Biochemist: A tryptophan sits in a loop of our target, a response regulator receiver protein from Verrucomicrobiota. What does a binder need to fit against it and the surrounding surface?

The target sequence is MTSPLALLLYERLLPGSALGNKLRDQGYRIQHLTDATTLASTAEQEKPLVVFVDLELKNSDAFAAIKSLKDTAWTAHLPILAFSSPRHEKLQADALAAGATLIASDESILTQLSAMLDQAMAVE

The starting minibinder, 68 residues long, is MTEEDRYSFVIWNDPEIRRLWEQYLALADKVKGEGRKKPSRADRRELVRLGRELERKRQALYERLIAQ

The predicted pose of the binder on its target:
């Protein structure tokens, strides 16, 4: 029997691996991706409850991946928590424009994880 | 068995959590099978409701386990 899945797209080990460890500690199954072009197909196949996206990817386009999730009928409902350093205001604005559900700083995604999940999952 | 493995095992063997998870997967499969560009408003709302309820129950059960 499978358990609930969180899908994590990140390259930066801090906060990315810490976030994955925190979710795993709390009972989530985790699937880590580094290539944004695989996000939508992985979500299609694996049916996660929630998606976390590191906006500071260097090797693929996080915004195209977010938009692809929102453009696909059976993944469009997924809460998408995007995170970056707060100094990257444009990345955060672009993530919202692409369809991210909630924007977090690197610190808040770790320290406020439960509250962030509650907020993101309440959005219809 | 690590402490993490024990919590994960207890959580996903909870009958309510398993029932909600199975409902979520079934509805996601239904929406995928319909091939439309958008799910019906009712189906999207239900997917959101199921996911939210799952997370609430997962977190509540986890909190009880770590309090032991």
């Amino acid at each position: 029997m499978t358990s609930p899945l969180a899908l994590l797209l990140y390259e930066r080990l801090l906060p990315g691996s810490a976030l994955g460890n925190k979710l795993r500690d709390q009972g989530y199954r985790i699937q880590h991706l580094t290539d944004a072009t695989t996000l939508a197909s992985t979500a299609e196949q694996e049916k996660p409850l929630v998606v976390f996206v590191d906006l500071e990817l260097k090797n693929s386009d996080a915004f195209a991946a977010i938009k692809s999730l929102k453009d696909t009928a059976w993944t469009a409902h997924l809460p998408i928590l995007a995170f970056s350093s707060p100094r990257h205001e444009k990345l955060q604005a672009d993530a919202l424009a692409a369809g991210a559900t909630l924007i977090a700083s690197d610190e808040s995604i770790l320290t406020q994880l439960s509250a962030m999940l509650d907020q993101a999952m309440a959005v219809e | 068995m690590t402490e993490e493995d024990r919590y994960s095992f207890v959580i996903w063997n909870d009958p309510e959590i398993r029932r909600l998870w199975e409902q979520y997967l079934a509805l996601a499969d239904k929406v995928k099978g319909e091939g439309r560009k958008k799910p019906s408003r009712a189906d999207r709302r239900e997917l959101v409701r199921l996911g939210r309820e799952l997370e609430r129950k997962r977190q509540a059960l986890y909190e009880r386990l770590i309090a032991q």

Structural biologist: That tryptophan is target W74, and the site also takes in the target's N-terminus, D25 to Y28, K47 to L49, H77 and the C-terminal end. The binder meets it with three helices. Every structure and binding effect I describe is predicted by computation, not measured in a laboratory. Each design makes one substitution in the best binder so far, which we call the parent.

Biochemist: Binder R58, in helix 3, hydrogen-bonds to the backbone of target Q26 and lies against target Y28. Would R58E likely compromise the binder's hold?

Structural biologist: Yes, likely compromising it severely. No reliable bound arrangement emerges. Glutamate is shorter and cannot donate a hydrogen bond to a backbone carbonyl, which may explain the loss.

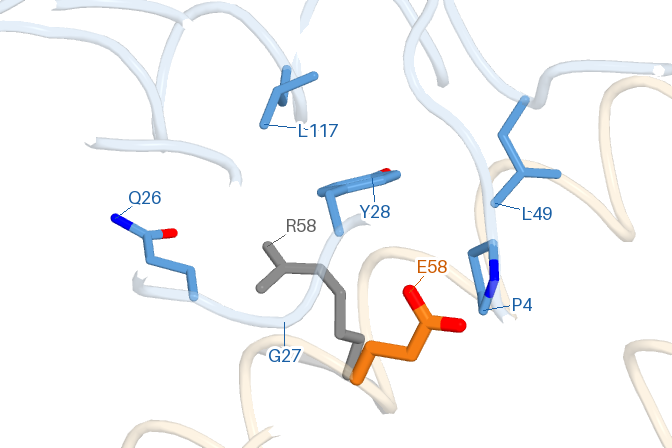
R58E overlaid on the parent's pose, with the old side chain gray, the new one orange, and target residues including Q26 and Y28 blue. Dashes in these pictures mark polar contacts in a single prediction; the text follows the consensus of the predictions, so the two can differ.

Biochemist: After R58Y, which offers those same target residues a ring, how well does it bind?

Structural biologist: Probably far less well, and again its placement is uncertain. The site seems to favor arginine's reach and hydrogen-bonding geometry, so R58 stays.

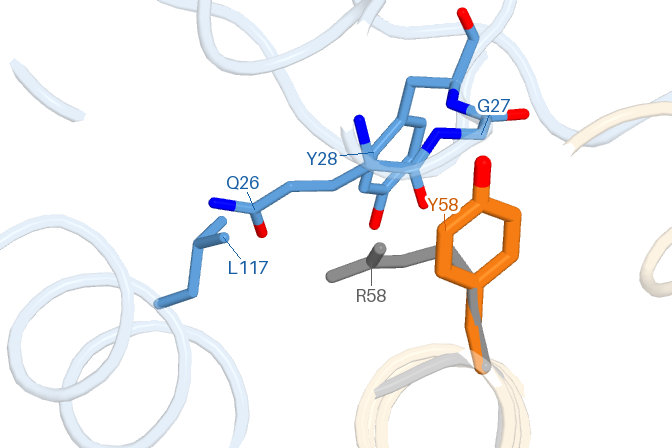
R58Y overlaid on the parent's pose, near target Q26, G27, Y28 and L117.

Biochemist: Binder Y24, in helix 2, touches target L49 and H77 and hydrogen-bonds to H77 and the target's P48 backbone. True or false: Y24F and the parent bind about equally?

Structural biologist: False; the variant is predicted to bind worse. Phenylalanine rests against target L49, W74 and H77, but both hydrogen bonds vanish with the hydroxyl. Contacts gained elsewhere apparently do not compensate.

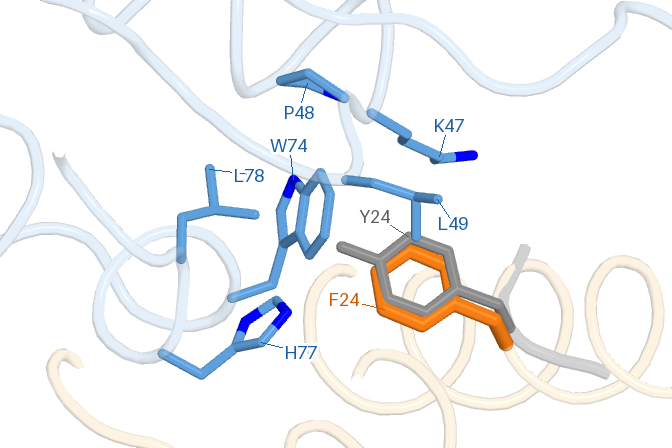
Y24F among target P48, L49, W74 and H77.

Biochemist: Would Y24Q, putting an amide among those partners, likely weaken the hold?

Structural biologist: Yes, probably by a lot. Glutamine only grazes target L49 and H77, the binder shifts, and binder W21 loses its hydrogen bonds to target T2 and its contact with L49. I infer that position 24 needs both ring and hydroxyl.

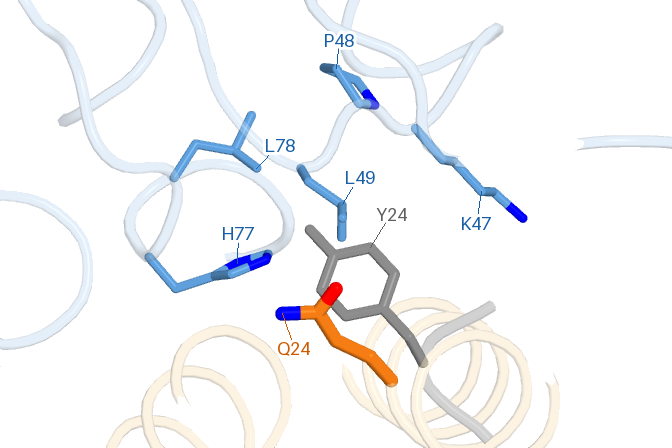
Y24Q beside target P48, L49 and H77.

Biochemist: Binder W12, in helix 1, rests on target M1 and S3. How well does the W12D design bind?

Structural biologist: Probably much less well than the parent. There is no dependable pose to inspect, but placing a charged carboxylate against this patch may cost too much lost hydration.

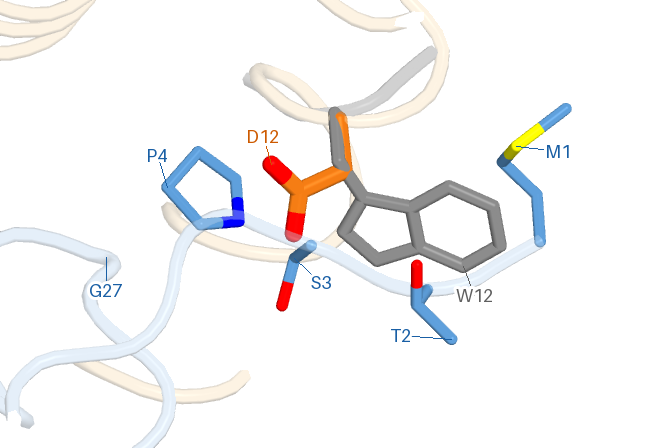
W12D overlaid on the parent's pose, near target M1 to P4 and G27.

Biochemist: Binder L54, in helix 3, contacts target L49. Suppose I claim that L54I binds about as well as the parent.

Structural biologist: False; it is predicted to bind better and becomes the parent. Isoleucine still touches target L49, while binder S8 gains a hydrogen bond to the target's G27 backbone and binder W12 trades target M1 for P4. The different branching may subtly reseat the binder.

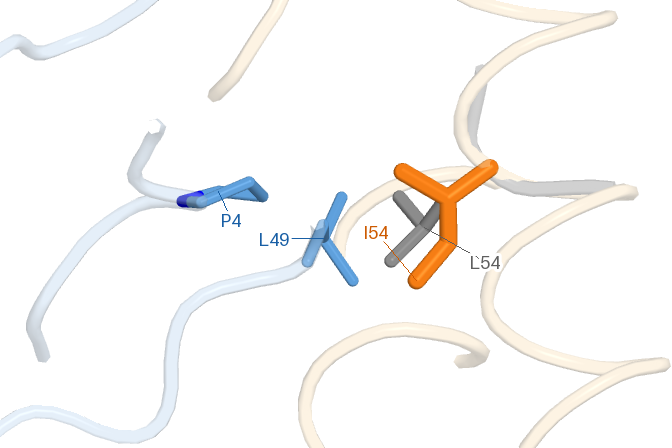
L54I beside target P4 and L49.

Biochemist: Binder V48, also in helix 3, leans on target E124. Would V48I loosen the hold?

Structural biologist: Unlikely; it probably stays about the same. Isoleucine also reaches target H77, but binder K32 loses its salt bridge to target E44, perhaps offsetting that. Valine stays.

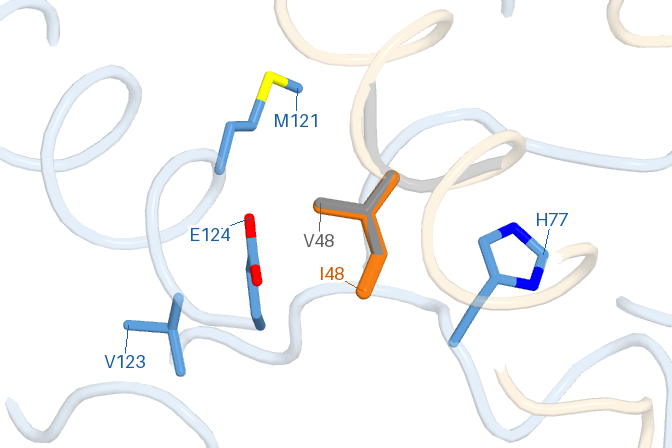
V48I near target H77, M121, V123 and E124.

Biochemist: Binder G33, in helix 2, has no consistent target partner. How is binding after G33A?

Structural biologist: Probably about as good as before, so the parent is unchanged. Alanine finds no partner either, and some helix 1 contacts drop away without evident cost.

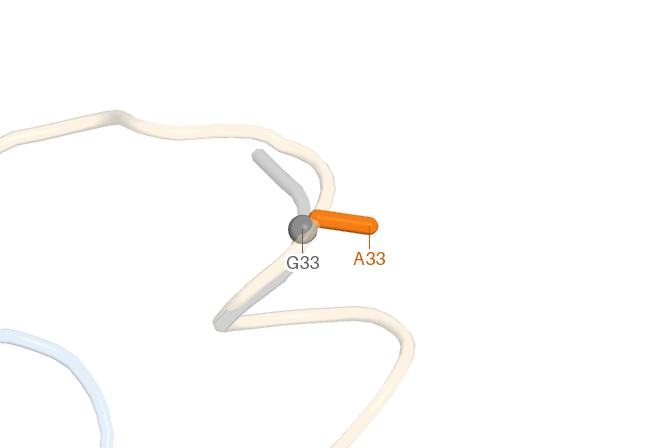
G33A, with no target residue near enough to draw.

Biochemist: Binder I54 sits against target L49. True or false: I54E and the parent bind about equally?

Structural biologist: False; predicted binding is far worse. Glutamate lies against target P4 and L49, and binder S8 and W12 lose their respective contacts with target G27 and P4. Those nonpolar neighbors presumably offer the new charge no compensation.

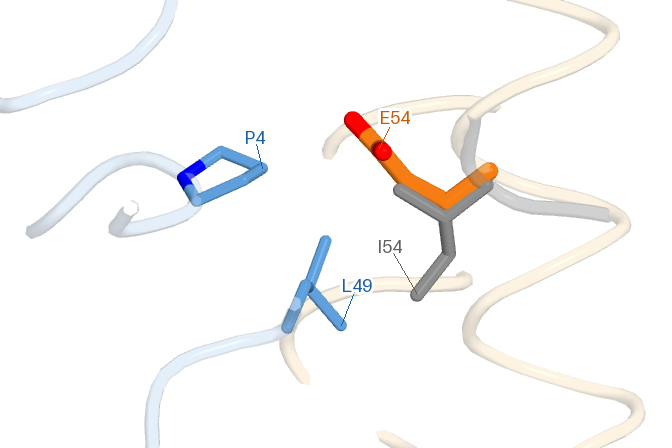
I54E beside target P4 and L49.

Biochemist: Binder R36, in a loop, just brushes target A73. Would R36G compromise the hold?

Structural biologist: Yes, it likely would. Glycine makes no lasting target contact, and binder S8 and W12 lose touch with target G27 and Y28, respectively. So faint an original contact hardly explains the result; added loop flexibility might.

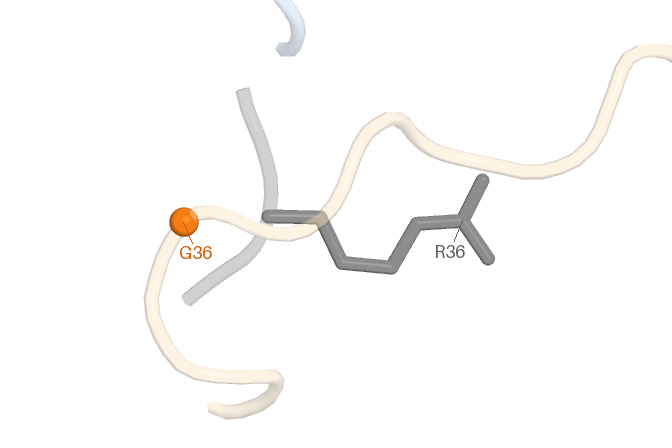
R36G with the parent overlaid on the new pose and no target residue near enough to draw.

Biochemist: Binder Y62, in helix 3, covers target D25 and Q26. After Y62I, how well does it bind?

Structural biologist: Probably far less well. Isoleucine touches only Q26, and helix 1 sheds contacts, although binder R58 and Q59 gain hydrogen bonds. A broad ring may cover this surface in a way a short, branched side chain cannot.

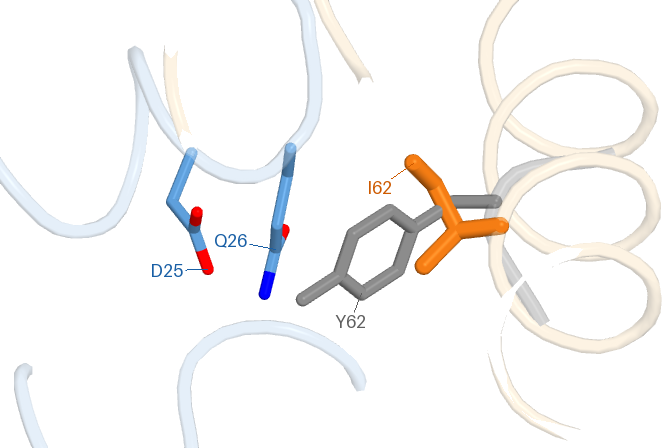
Y62I beside target D25 and Q26.

Biochemist: Binder Y7, in helix 1, skims target D25 and G27. My claim is that Y7R binds about as well as the parent.

Structural biologist: True, as modelled. Arginine forms a salt bridge with target D25 and a hydrogen bond to its backbone, but competition from water may leave little net benefit. The substitution is not kept.

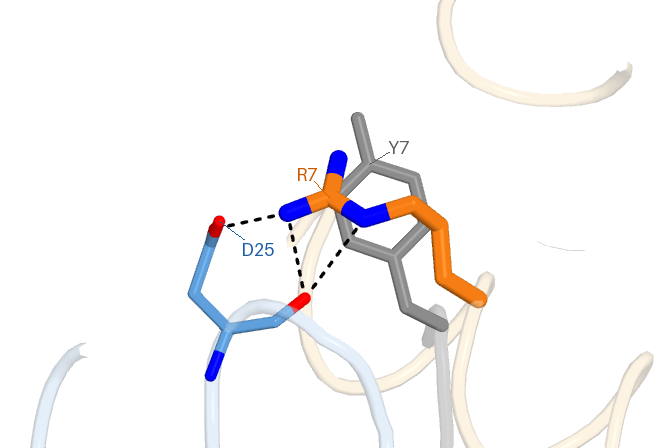
Y7R beside target D25.

Biochemist: Binder V31, in helix 2, nestles against target A73 and W74. Would V31Y weaken the hold?

Structural biologist: Yes, a large loss is expected. Tyrosine keeps W74 but loses A73, while binder K32 leaves target E44 and approaches the similarly charged target K47. The ring is probably too bulky here.

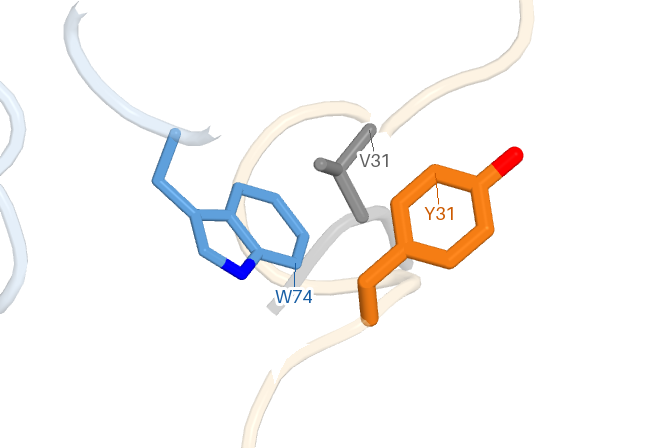
V31Y beside target W74, with the parent overlaid on the new pose.

Biochemist: Binder L47, in helix 3, touches target H77. How does the L47S design fare?

Structural biologist: It probably binds about as well as the parent, which stays. Serine still meets H77, and binder Y24 and A28 pick up target W74, so leucine's bulk appears dispensable.

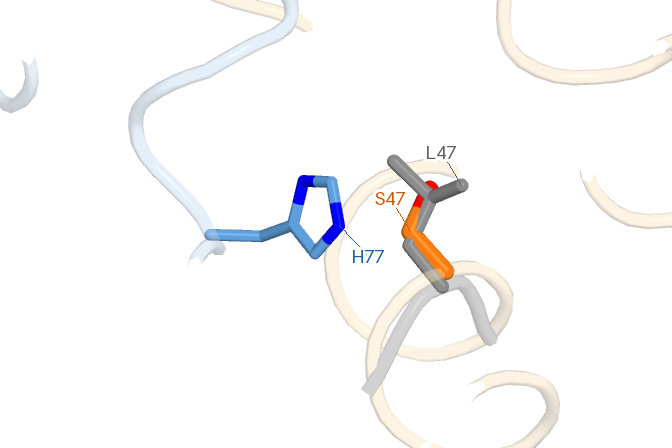
L47S beside target H77.

Biochemist: Binder W12 now contacts target S3, P4 and Y28 and hydrogen-bonds to the target's G27 backbone. True or false: W12G binds about equally well?

Structural biologist: True, by prediction, though W12 is retained. Glycine scarcely reaches target S3, but binder I11 settles against target Q26 and G27, possibly compensating. This suggests that W12D suffers from the aspartate more than from the missing ring, although the two designs have different parents.

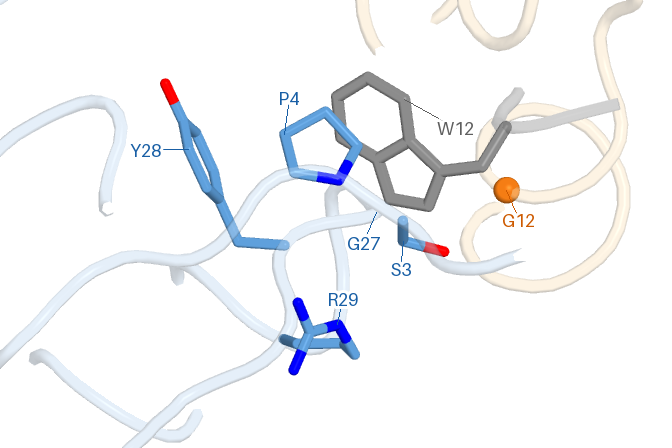
W12G near target S3, P4, G27, Y28 and R29.

Biochemist: Binder A28, in helix 2, touches target K47. Would A28L compromise the hold?

Structural biologist: Unlikely; the hold would probably tighten, and this design becomes the parent. Leucine contacts both target K47 and W74, plausibly filling space between the lysine's hydrocarbon stem and the indole ring.

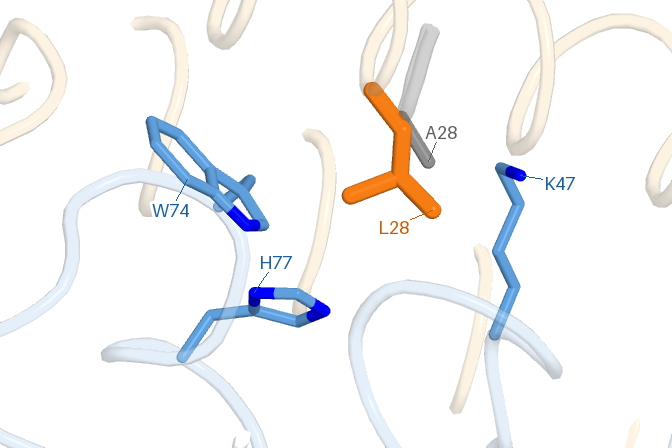
A28L among target K47, W74 and H77.

Biochemist: Binder E4, in helix 1, lies against target R24 and D25, near the aspartate's negative charge. After E4A, how well does it bind?

Structural biologist: Probably better than before, so the substitution is carried forward. Alanine still touches target D25, and relief of charge repulsion likely outweighs a hydrogen bond lost between binder W21 and target T2.

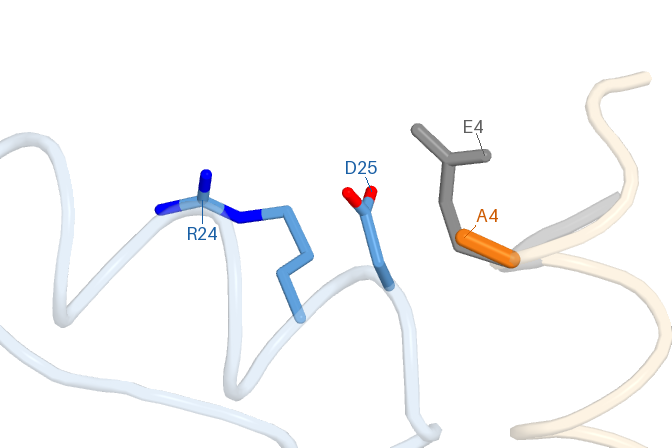
E4A beside target R24 and D25.

Biochemist: Binder I54 still rests on target L49. True or false: I54V and the parent bind about equally?

Structural biologist: False; the variant is expected to bind worse. Valine keeps the L49 contact, but binder W21 loses its packing against target T2 and K47. With one carbon fewer, valine may fill the space less well, so isoleucine stays.

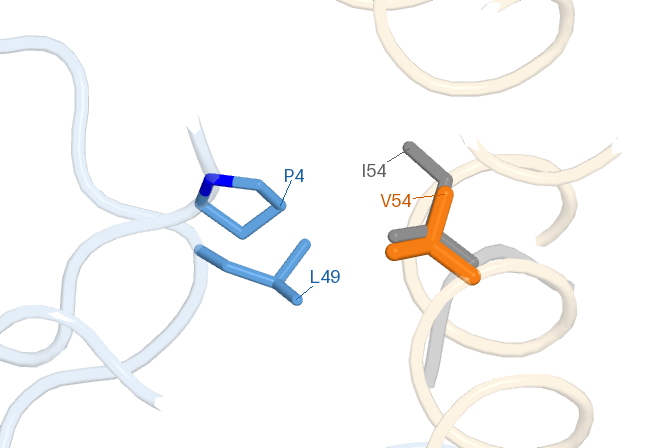
I54V beside target P4 and L49.

Biochemist: Which design ranks best overall?

Structural biologist: The one carrying L54I, A28L and E4A, which is predicted to bind far better than the start and has a confidently modelled interface.

Its sequence is MTEADRYSFVIWNDPEIRRLWEQYLALLDKVKGEGRKKPSRADRRELVRLGREIERKRQALYERLIAQ

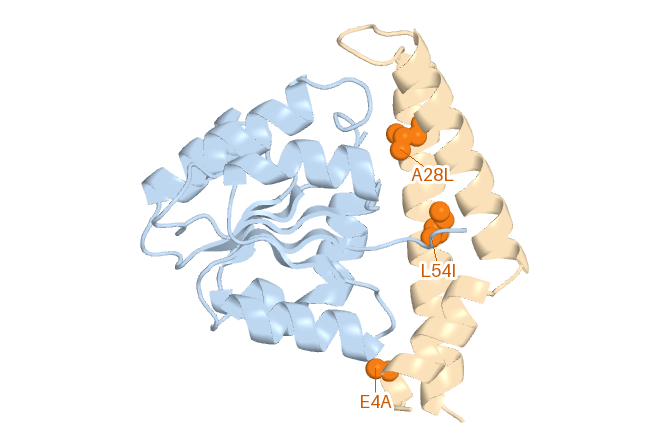
The whole final complex, with the target pale blue, the binder pale orange, and the side chains from E4A, A28L and L54I as orange spheres.

Biochemist: So what does this target want from a binder?

Structural biologist: The predictions favor side chains that combine packing with hydrogen bonds to the target's backbone: arginine at binder position 58 for target Q26 and Y28, and tyrosine at 24 for target P48, L49 and H77. They also favor tyrosine at 62, over target Q26. Around these go nonpolar residues of closely matched size: isoleucine at 54 against target L49, and leucine at 28 and valine at 31 against target W74. A small, neutral residue suits position 4, facing target D25. Binder W21 and E55 also make hydrogen bonds and packing contacts, though no substitution tests them.

The same predictions argue against acidic residues at binder positions 4, 12, 54 and 58, a bulky ring at 31, and glycine in the loop at 36. Positions 7, 33, 47 and 48 tolerate the substitutions tried, and 12 tolerates glycine. An added contact, even a salt bridge, does not by itself mean better predicted binding.